Shaping a minibinder against muconolactone Delta-isomerase

The site on this Streptomyces muconolactone Delta-isomerase poses a mixed chemical problem. Acidic side chains lie among prolines, leucines, small hydroxyl groups and a lysine, largely on helices and loops, so a binder has to cover nonpolar surface while giving polar groups suitable partners. All structures here are computed, and every effect on binding is a prediction rather than a measurement.

Target sequence: MQFLVIGKYTEPGTLLPEDRMPTLINDRVLPALETLAQWEEKGETVKAGGIFAGQRVGAFFLEAESGEEVGQLLSSLPFWHDVTWEVTPMQSFRSTIERELHVLEQAQAGAS

Starting binder, 68 residues: SEELRRRLEELLRELEEAEEEERRTGKGSPSYRRLASANIANAKAALKYGSEYAMRLAIANAERFLAQ

Predicted structure:
Amino acid sequence: MQFLVIGKYTEPGTLLPEDRMPTLINDRVLPALETLAQWEEKGETVKAGGIFAGQRVGAFFLEAESGEEVGQLLSSLPFWHDVTWEVTPMQSFRSTIERELHVLEQAQAGAS
Amino acid sequence: SEELRRRLEELLRELEEAEEEERRTGKGSPSYRRLASANIANAKAALKYGSEYAMRLAIANAERFLAQ
């Protein structure tokens, strides 16, 4: 199954002392972004993704078998708590075509 | 740390064995294998940036998923 994931980084740095910022970047942000890049390069967990240009918002297509697996994948990222996540399951174009063909059949039968 | 690097090397071997067995037999837990693989990637990312914190978290997760 494919999921559209949008993550908005809620930067706690505006609430943290400046001397904590390098630790947050090194322990959370960079390892998380590197992980997402590696998942995409492998092409198994992340099919495609990136960061909105000029923003701290990422979007990517996540391959998982369930919402449970999605939760386990995202919660394993070092910045899990720093991000507001939106996860939307997606249907394939092929399955949507099949649904629209059934709608068309019903509309044609009703028009008789 | 040398302990974390050794544990990561062990995880890499265990993952390869799990992937090979899954390919050969069609048996196993593809979901837990993928979760373990994802956390091994987390550990490699942590190593690249010298983050012991992120590395410990990722290794513990990968070990847990492979034990399933």
């Amino acid at each position: 199954m494919q999921f559209l994931v949008i993550g908005k980084y809620t930067e706690p740095g505006t609430l943290l002392p400046e001397d904590r910022m390098p630790t947050l970047i090194n322990d959370r942000v960079l390892p998380a972004l590197e992980t997402l890049a590696q998942w995409e390069e492998k092409g198994e967990t992340v099919k495609a993704g990136g960061i909105f240009a000029g923003q701290r918002v990422g979007a990517f297509f996540l391959e998982a078998e369930s919402g449970e697996e999605v939760g386990q994948l995202l919660s394993s990222l070092p910045f899990w708590h720093d991000v507001t996540w939106e996860v939307t399951p997606m249907q394939s174009f092929r399955s949507t075509i099949e649904r629209e063909l059934h709608v068309l059949e019903q509309a044609q039968a009703g028009a008789s | 740390s040398e302990e974390l690097r050794r544990r990561l090397e062990e995880l890499l071997r265990e993952l390869e064995e799990a992937e090979e067995e899954e390919r050969r037999t069609g048996k196993g837990s593809p979901s837990y294998r993928r979760l373990a693989s994802a956390n091994i990637a987390n550990a490699k990312a942590a190593l690249k940036y010298g983050s012991e914190y992120a590395m410990r978290l990722a290794i513990a997760n990968a070990e847990r998923f492979l034990a399933q």

The binder meets the target mainly through its second helix, with further contacts from the following loop and the first and third helices. Each mutation is made in the binder and compared with the parent, the best design up to that point.

With Lys44→Arg, predicted affinity stays about level with the parent's. Lysine in helix 2 only grazes target Gln38, and arginine does the same. Exchanging one long cation for another seems to matter little at such a marginal contact, and Lys44 stays.

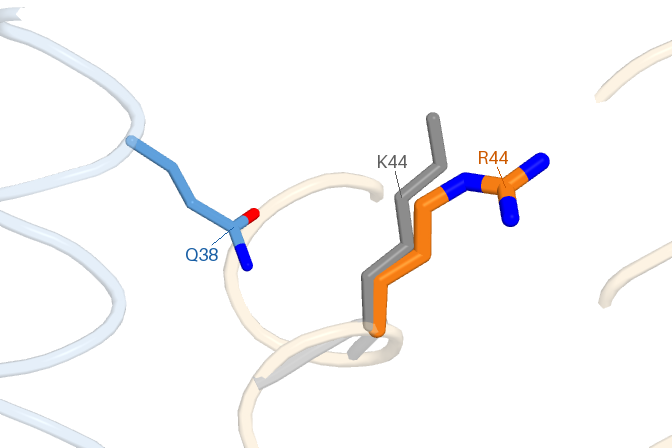
Lys44→Arg beside target Gln38, with the old side chain in gray, the new one in orange and target residues in blue. Each close-up shows one of several predicted models, with close polar atoms joined by dashes; the text counts only contacts that most of the models share.

The next mutant is Lys48→Tyr. Predicted outcome: a loss of affinity. The helix 2 lysine lies against target Glu34 and forms a salt bridge with it, whereas the mutant cannot be placed reliably on the target. A neutral ring cannot reproduce the charge pair, which is a likely cause. Lys48 is retained.

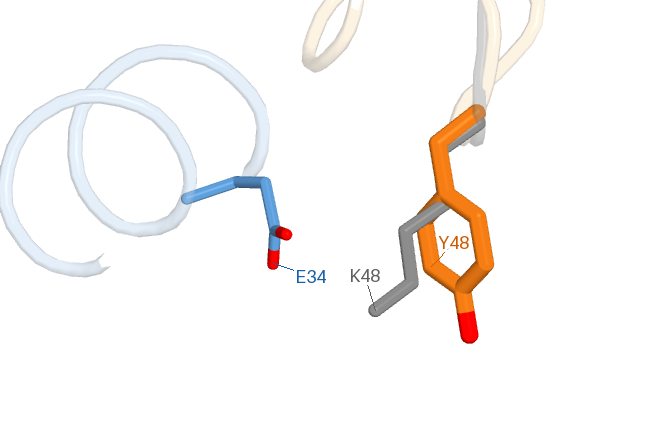
Lys48→Tyr beside target Glu34.

In silico, Gly50→Asn should raise affinity. Both residues only brush target Asn26 from the binder's loop. Elsewhere, binder Leu57 settles on target Pro78, while binder Arg33 loses its salt bridge to target Glu44 and binder Ala45 leaves target Pro31. These contacts do not explain the gain, though replacing a flexible glycine may steady the loop. This mutant becomes the parent.

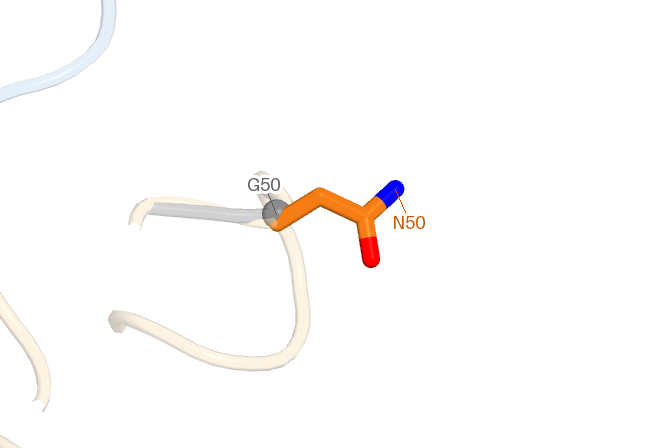
Gly50→Asn, with no target residue near enough to be drawn.

Following Phe65→Ser, predicted affinity rises sharply. The helix 3 phenylalanine rests on target Gln72, while serine makes no lasting contact. Binder Leu35 also lets go of target Glu69, Gln72 and Leu73. In exchange, binder Glu19 pairs with target Lys42, and binder Arg34 lies against target Glu44 and hydrogen-bonds to the backbone of Glu63. Removing the ring may let the binder sit in a way that better suits these polar partners. Ser65 is carried forward.

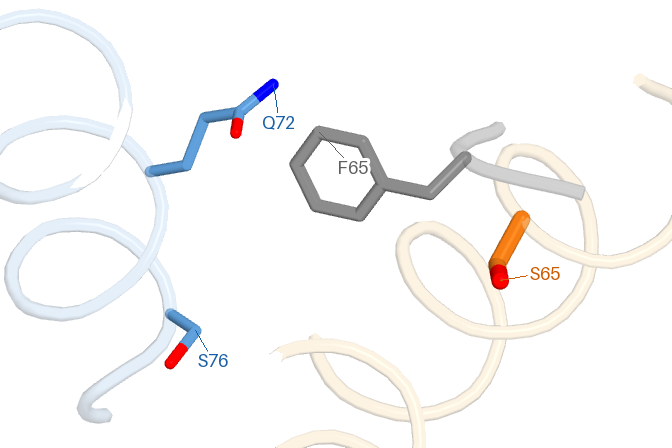
Phe65→Ser with target Gln72 and Ser76.

For Asn61→Leu, the predicted outcome is essentially no change in affinity. A glancing contact from helix 3 to target Ser76 becomes close packing, and binder Leu57 gains contact with target Pro78, but binder Ser37 loses its hydrogen bond to target Glu44. The gains and the loss may offset each other. Asn61 stays.

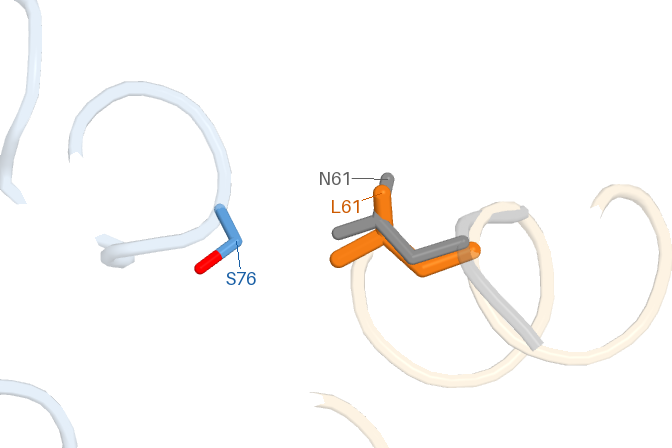
Asn61→Leu beside target Ser76.

Computationally, Tyr49→Asn should lower affinity substantially. The helix 2 tyrosine spreads over target Leu30, Pro31 and Glu34, and its backbone hydrogen-bonds to target Asn26. Asparagine keeps only the Leu30 contact. A short polar amide is probably a poor cover for this largely nonpolar patch, and new contacts from binder Leu35 and Tyr53 do not compensate. The parent stands.

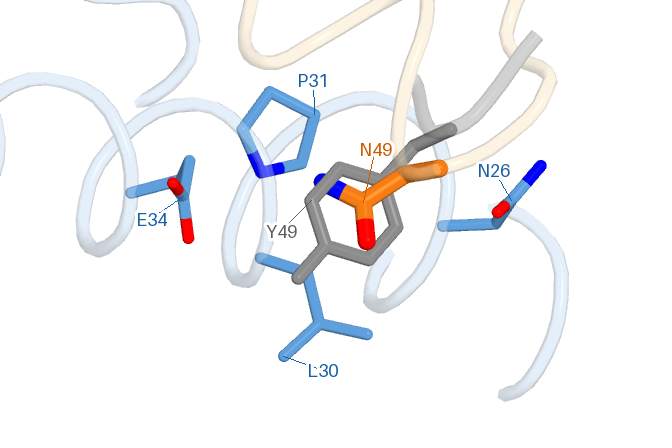
Tyr49→Asn with target Asn26, Leu30, Pro31 and Glu34.

Predicted affinity after Leu57→Phe falls below the parent's. Leucine in helix 3 lightly touches the target from Ser75 to Pro78, and phenylalanine presses on Leu77 and Pro78. Binder Asn61 gains a hydrogen bond to the target Ser76 backbone, but binder Asn42 no longer lies against target Thr35. The larger ring may win local contact at the expense of helix 2. Leu57 is kept.

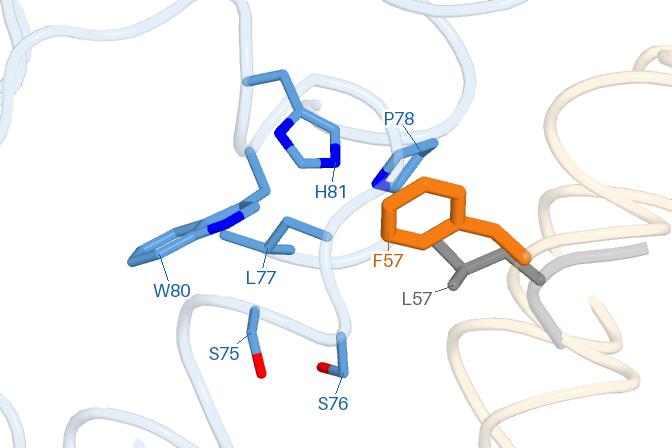
Leu57→Phe with target Ser75, Ser76, Leu77, Pro78, Trp80 and His81.

Next is Ala54→Ile. Predicted outcome: a large loss of affinity. The helix 3 alanine fits against target Pro31 and Pro78, and isoleucine touches both and reaches Asp27 too. However, binder Asn42 loses its packing against target Thr35 and Ser76, and binder Ala45 leaves Thr35. The branched side chain probably acts as a wedge where a methyl group suffices. Ala54 remains.

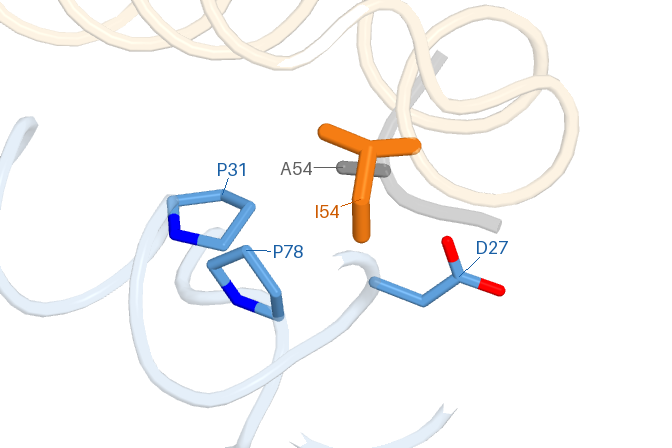
Ala54→Ile with target Asp27, Pro31 and Pro78.

In silico, Arg34→His should weaken binding greatly. From helix 2, arginine forms salt bridges with target Glu65 and Glu69, hydrogen-bonds to the Glu63 backbone and lies against Glu44 and Glu63. The mutant has no dependable bound arrangement. Histidine is shorter and mostly uncharged at neutral pH, so it presumably cannot serve this acidic cluster. The arginine stays.

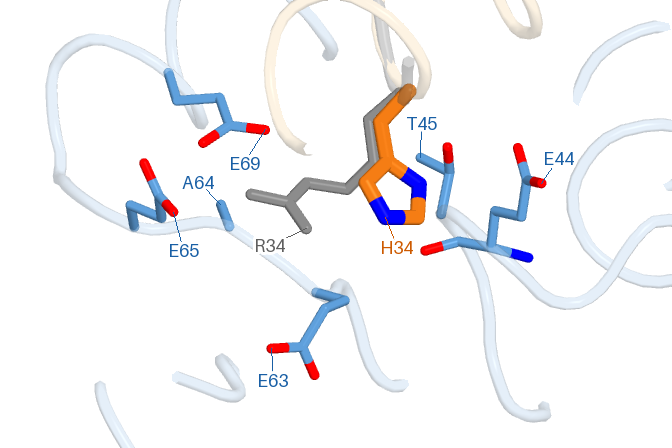
Arg34→His laid onto the parent's pose, with target Glu44, Thr45, Glu63, Ala64, Glu65 and Glu69.

With Ala45→Met, modelled affinity drops steeply against the parent. Alanine in helix 2 nestles against target Pro31, Glu34 and Thr35, while the mutant's placement is uncertain. The two helices probably approach too closely here to admit a long side chain, even a flexible one. The mutation is dropped.

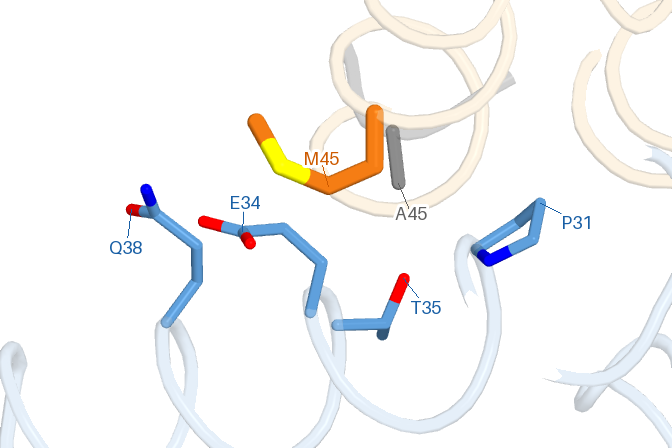
Ala45→Met with target Pro31, Glu34, Thr35 and Gln38.

For Ser51→Asn, the predicted outcome is a large loss of affinity. The loop serine sits against target Asp27 and hydrogen-bonds to its backbone. With asparagine, no convincing complex emerges. An amide can also donate hydrogen bonds, but its greater size and different geometry may not fit where the hydroxyl does. Ser51 is retained.

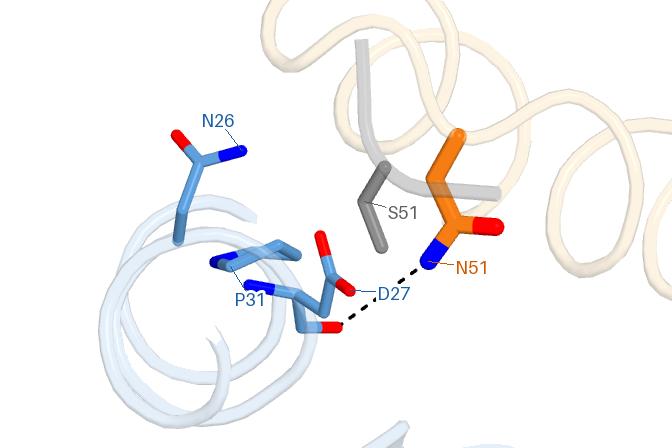
Ser51→Asn with target Asn26, Asp27 and Pro31.

Computationally, Asn61→Ser should reduce affinity markedly. Serine packs against target Ser76, which asparagine only skims. Binder Asn42 meanwhile loses its packing on target Thr35 and Ser76, and binder Ser51 trades its hydrogen bond to the target Asp27 backbone for one to the side chain. Leucine also meets Ser76 with no predicted penalty, so the smaller serine may give too little support to the surrounding interface. The parent is unchanged.

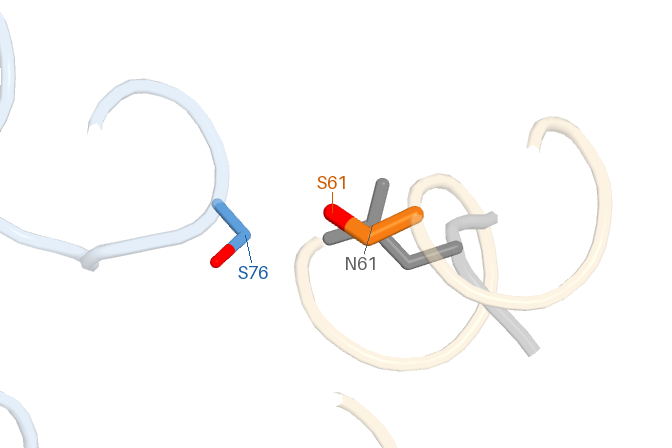
Asn61→Ser beside target Ser76.

Following Ser37→Asp, predicted affinity increases over the parent's. The helix 2 serine hydrogen-bonds to target Lys42 and Glu44. Aspartate stays against Lys42 and forms a salt bridge with it, although it also brings a like charge near Glu44. Binder Asn42 gains a hydrogen bond to the target Ser76 backbone, while binder Ala45 slips off target Thr35. The new charge pair plausibly outweighs the repulsion, and this mutant becomes the parent.

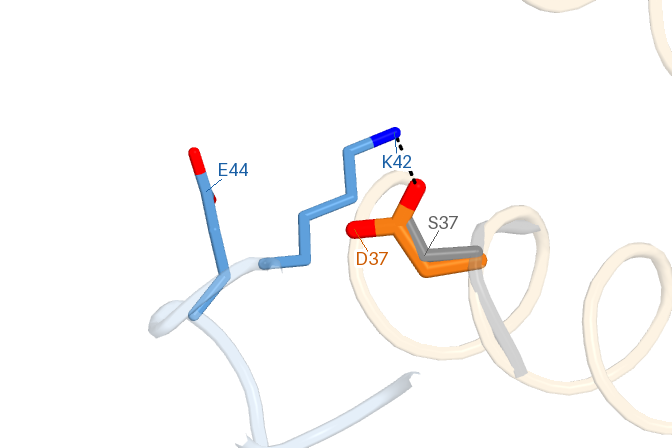
Ser37→Asp with target Lys42 and Glu44.

The next mutant is Asn42→Asp. Predicted outcome: a severe loss of affinity. The helix 2 asparagine lies against target Thr35 and Ser76, hydrogen-bonding to both and to the Ser76 backbone. The mutant finds no reliable position on the target. Aspartate has nearly the same shape but cannot donate hydrogen bonds, and it would probably bury a charge among neutral partners. Asn42 is kept.

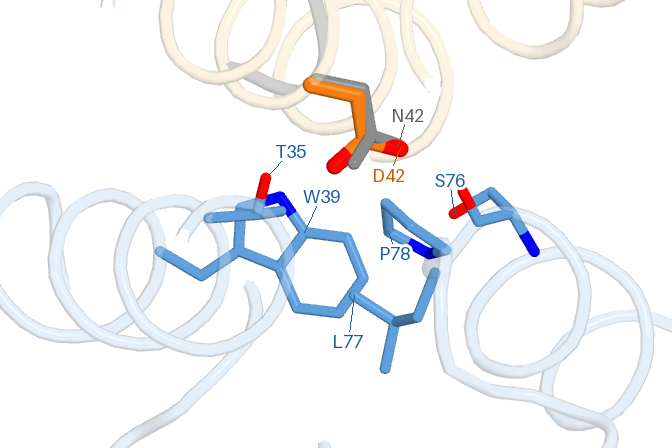
Asn42→Asp laid onto the parent's pose, with target Thr35, Trp39, Ser76, Leu77 and Pro78.

In silico, Ala38→Tyr should lower affinity considerably. Alanine in helix 2 rests on target Trp39, and tyrosine extends that contact to Leu73 and Ser76. Yet binder Arg34 comes off target Glu44, and binder Asn42 loses both its packing on target Thr35 and its hydrogen bond to the Ser76 backbone. The ring seems to dislodge more valuable contacts than it adds. Ala38 stays.

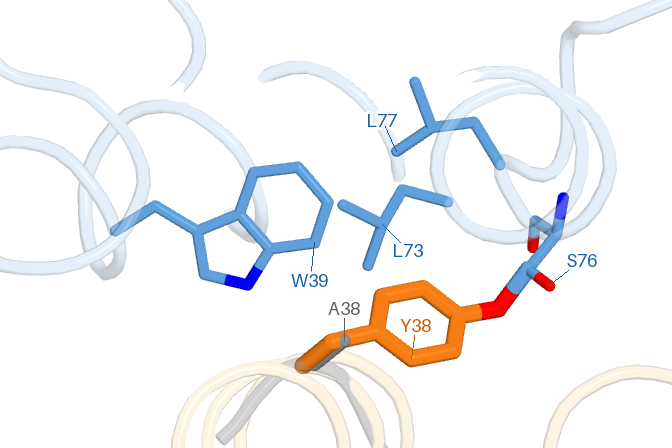
Ala38→Tyr with target Trp39, Leu73, Ser76 and Leu77.

With Tyr49→Val, predicted affinity decreases relative to the parent. Valine touches target Asn26, Leu30 and Pro31, but gives up tyrosine's contact with Glu34 and its backbone hydrogen bond to Asn26. Binder Arg23 also comes close to the like-charged target Lys42. The penalty is milder than asparagine's against the earlier parent, suggesting that nonpolar character helps here and that the ring's reach helps further. Tyr49 remains.

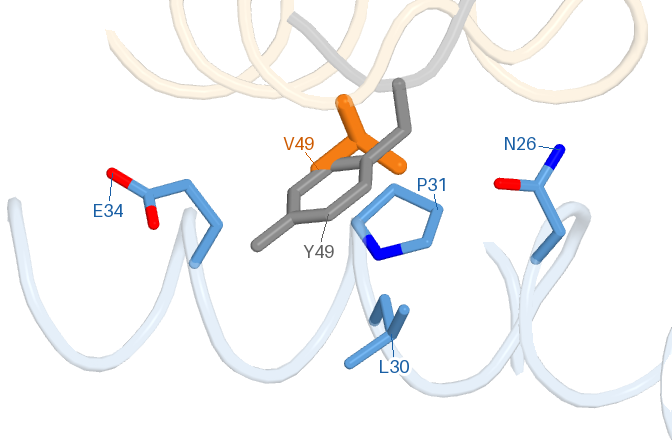
Tyr49→Val with target Asn26, Leu30, Pro31 and Glu34.

For Lys44→Pro, the predicted outcome is a large loss of affinity. Proline grazes target Gln38 just as lysine does, but binder Arg34 loses its packing on target Glu44, and binder Asn42 its packing on target Thr35. Since arginine is tolerated here, the likely cause lies in the backbone: proline lacks the amide hydrogen a helix needs and may distort helix 2. The mutation is dropped.

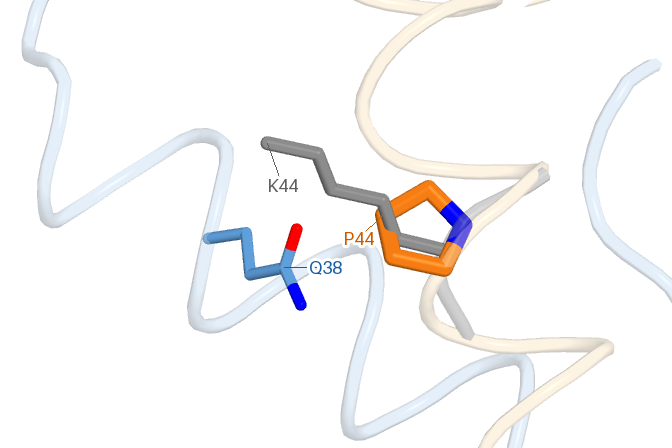
Lys44→Pro beside target Gln38.

The best design carries Gly50→Asn + Phe65→Ser + Ser37→Asp. Its predicted affinity is far above that of the starting binder, and its interface is modelled with confidence.

Final binder: SEELRRRLEELLRELEEAEEEERRTGKGSPSYRRLADANIANAKAALKYNSEYAMRLAIANAERSLAQ

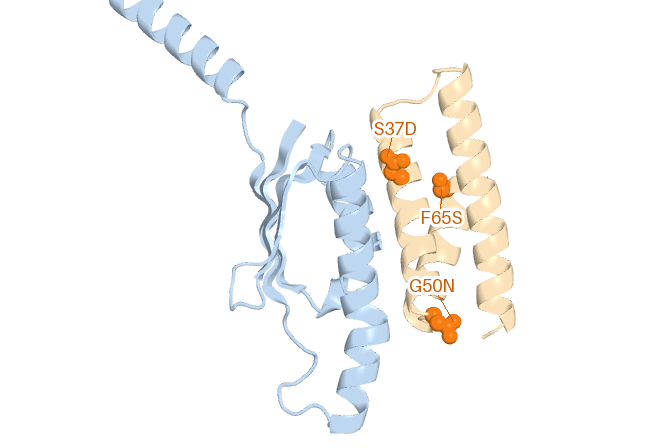
The final complex, with the target in pale blue, the binder in pale orange and the side chains that differ from the start as orange spheres.

The predictions favor an intact second helix whose charges complement the target's. Binder position 34 wants a long cation, arginine, for target Glu65 and Glu69, and position 48 a lysine for target Glu34. Aspartate at 37 joins binder Glu19 in pairing with target Lys42. Between these charged regions, position 42 wants a neutral amide that can hydrogen-bond to target Thr35 and Ser76.

The modelled fit also favors alanine at binder positions 38, 45 and 54, facing target Trp39, Pro31 and Pro78, a broad aromatic side chain at 49 over target Leu30, Pro31 and Glu34, and a small hydroxyl at 51 against target Asp27. Asparagine is preferred to glycine at 50, and serine to phenylalanine at 65, although neither makes a firm contact of its own. Position 44 accepts lysine or arginine, and 61 asparagine or leucine.

The changes to avoid, on these predictions, are added bulk at binder positions 38, 45, 51, 54 and 57, a smaller side chain at 49 or 61, loss of the positive charge at 34 or 48, a negative charge at 42, and proline within helix 2. Extra local contact is a poor guide on this target, since several mutants that gain it also disturb binder Asn42 and are predicted to bind more weakly.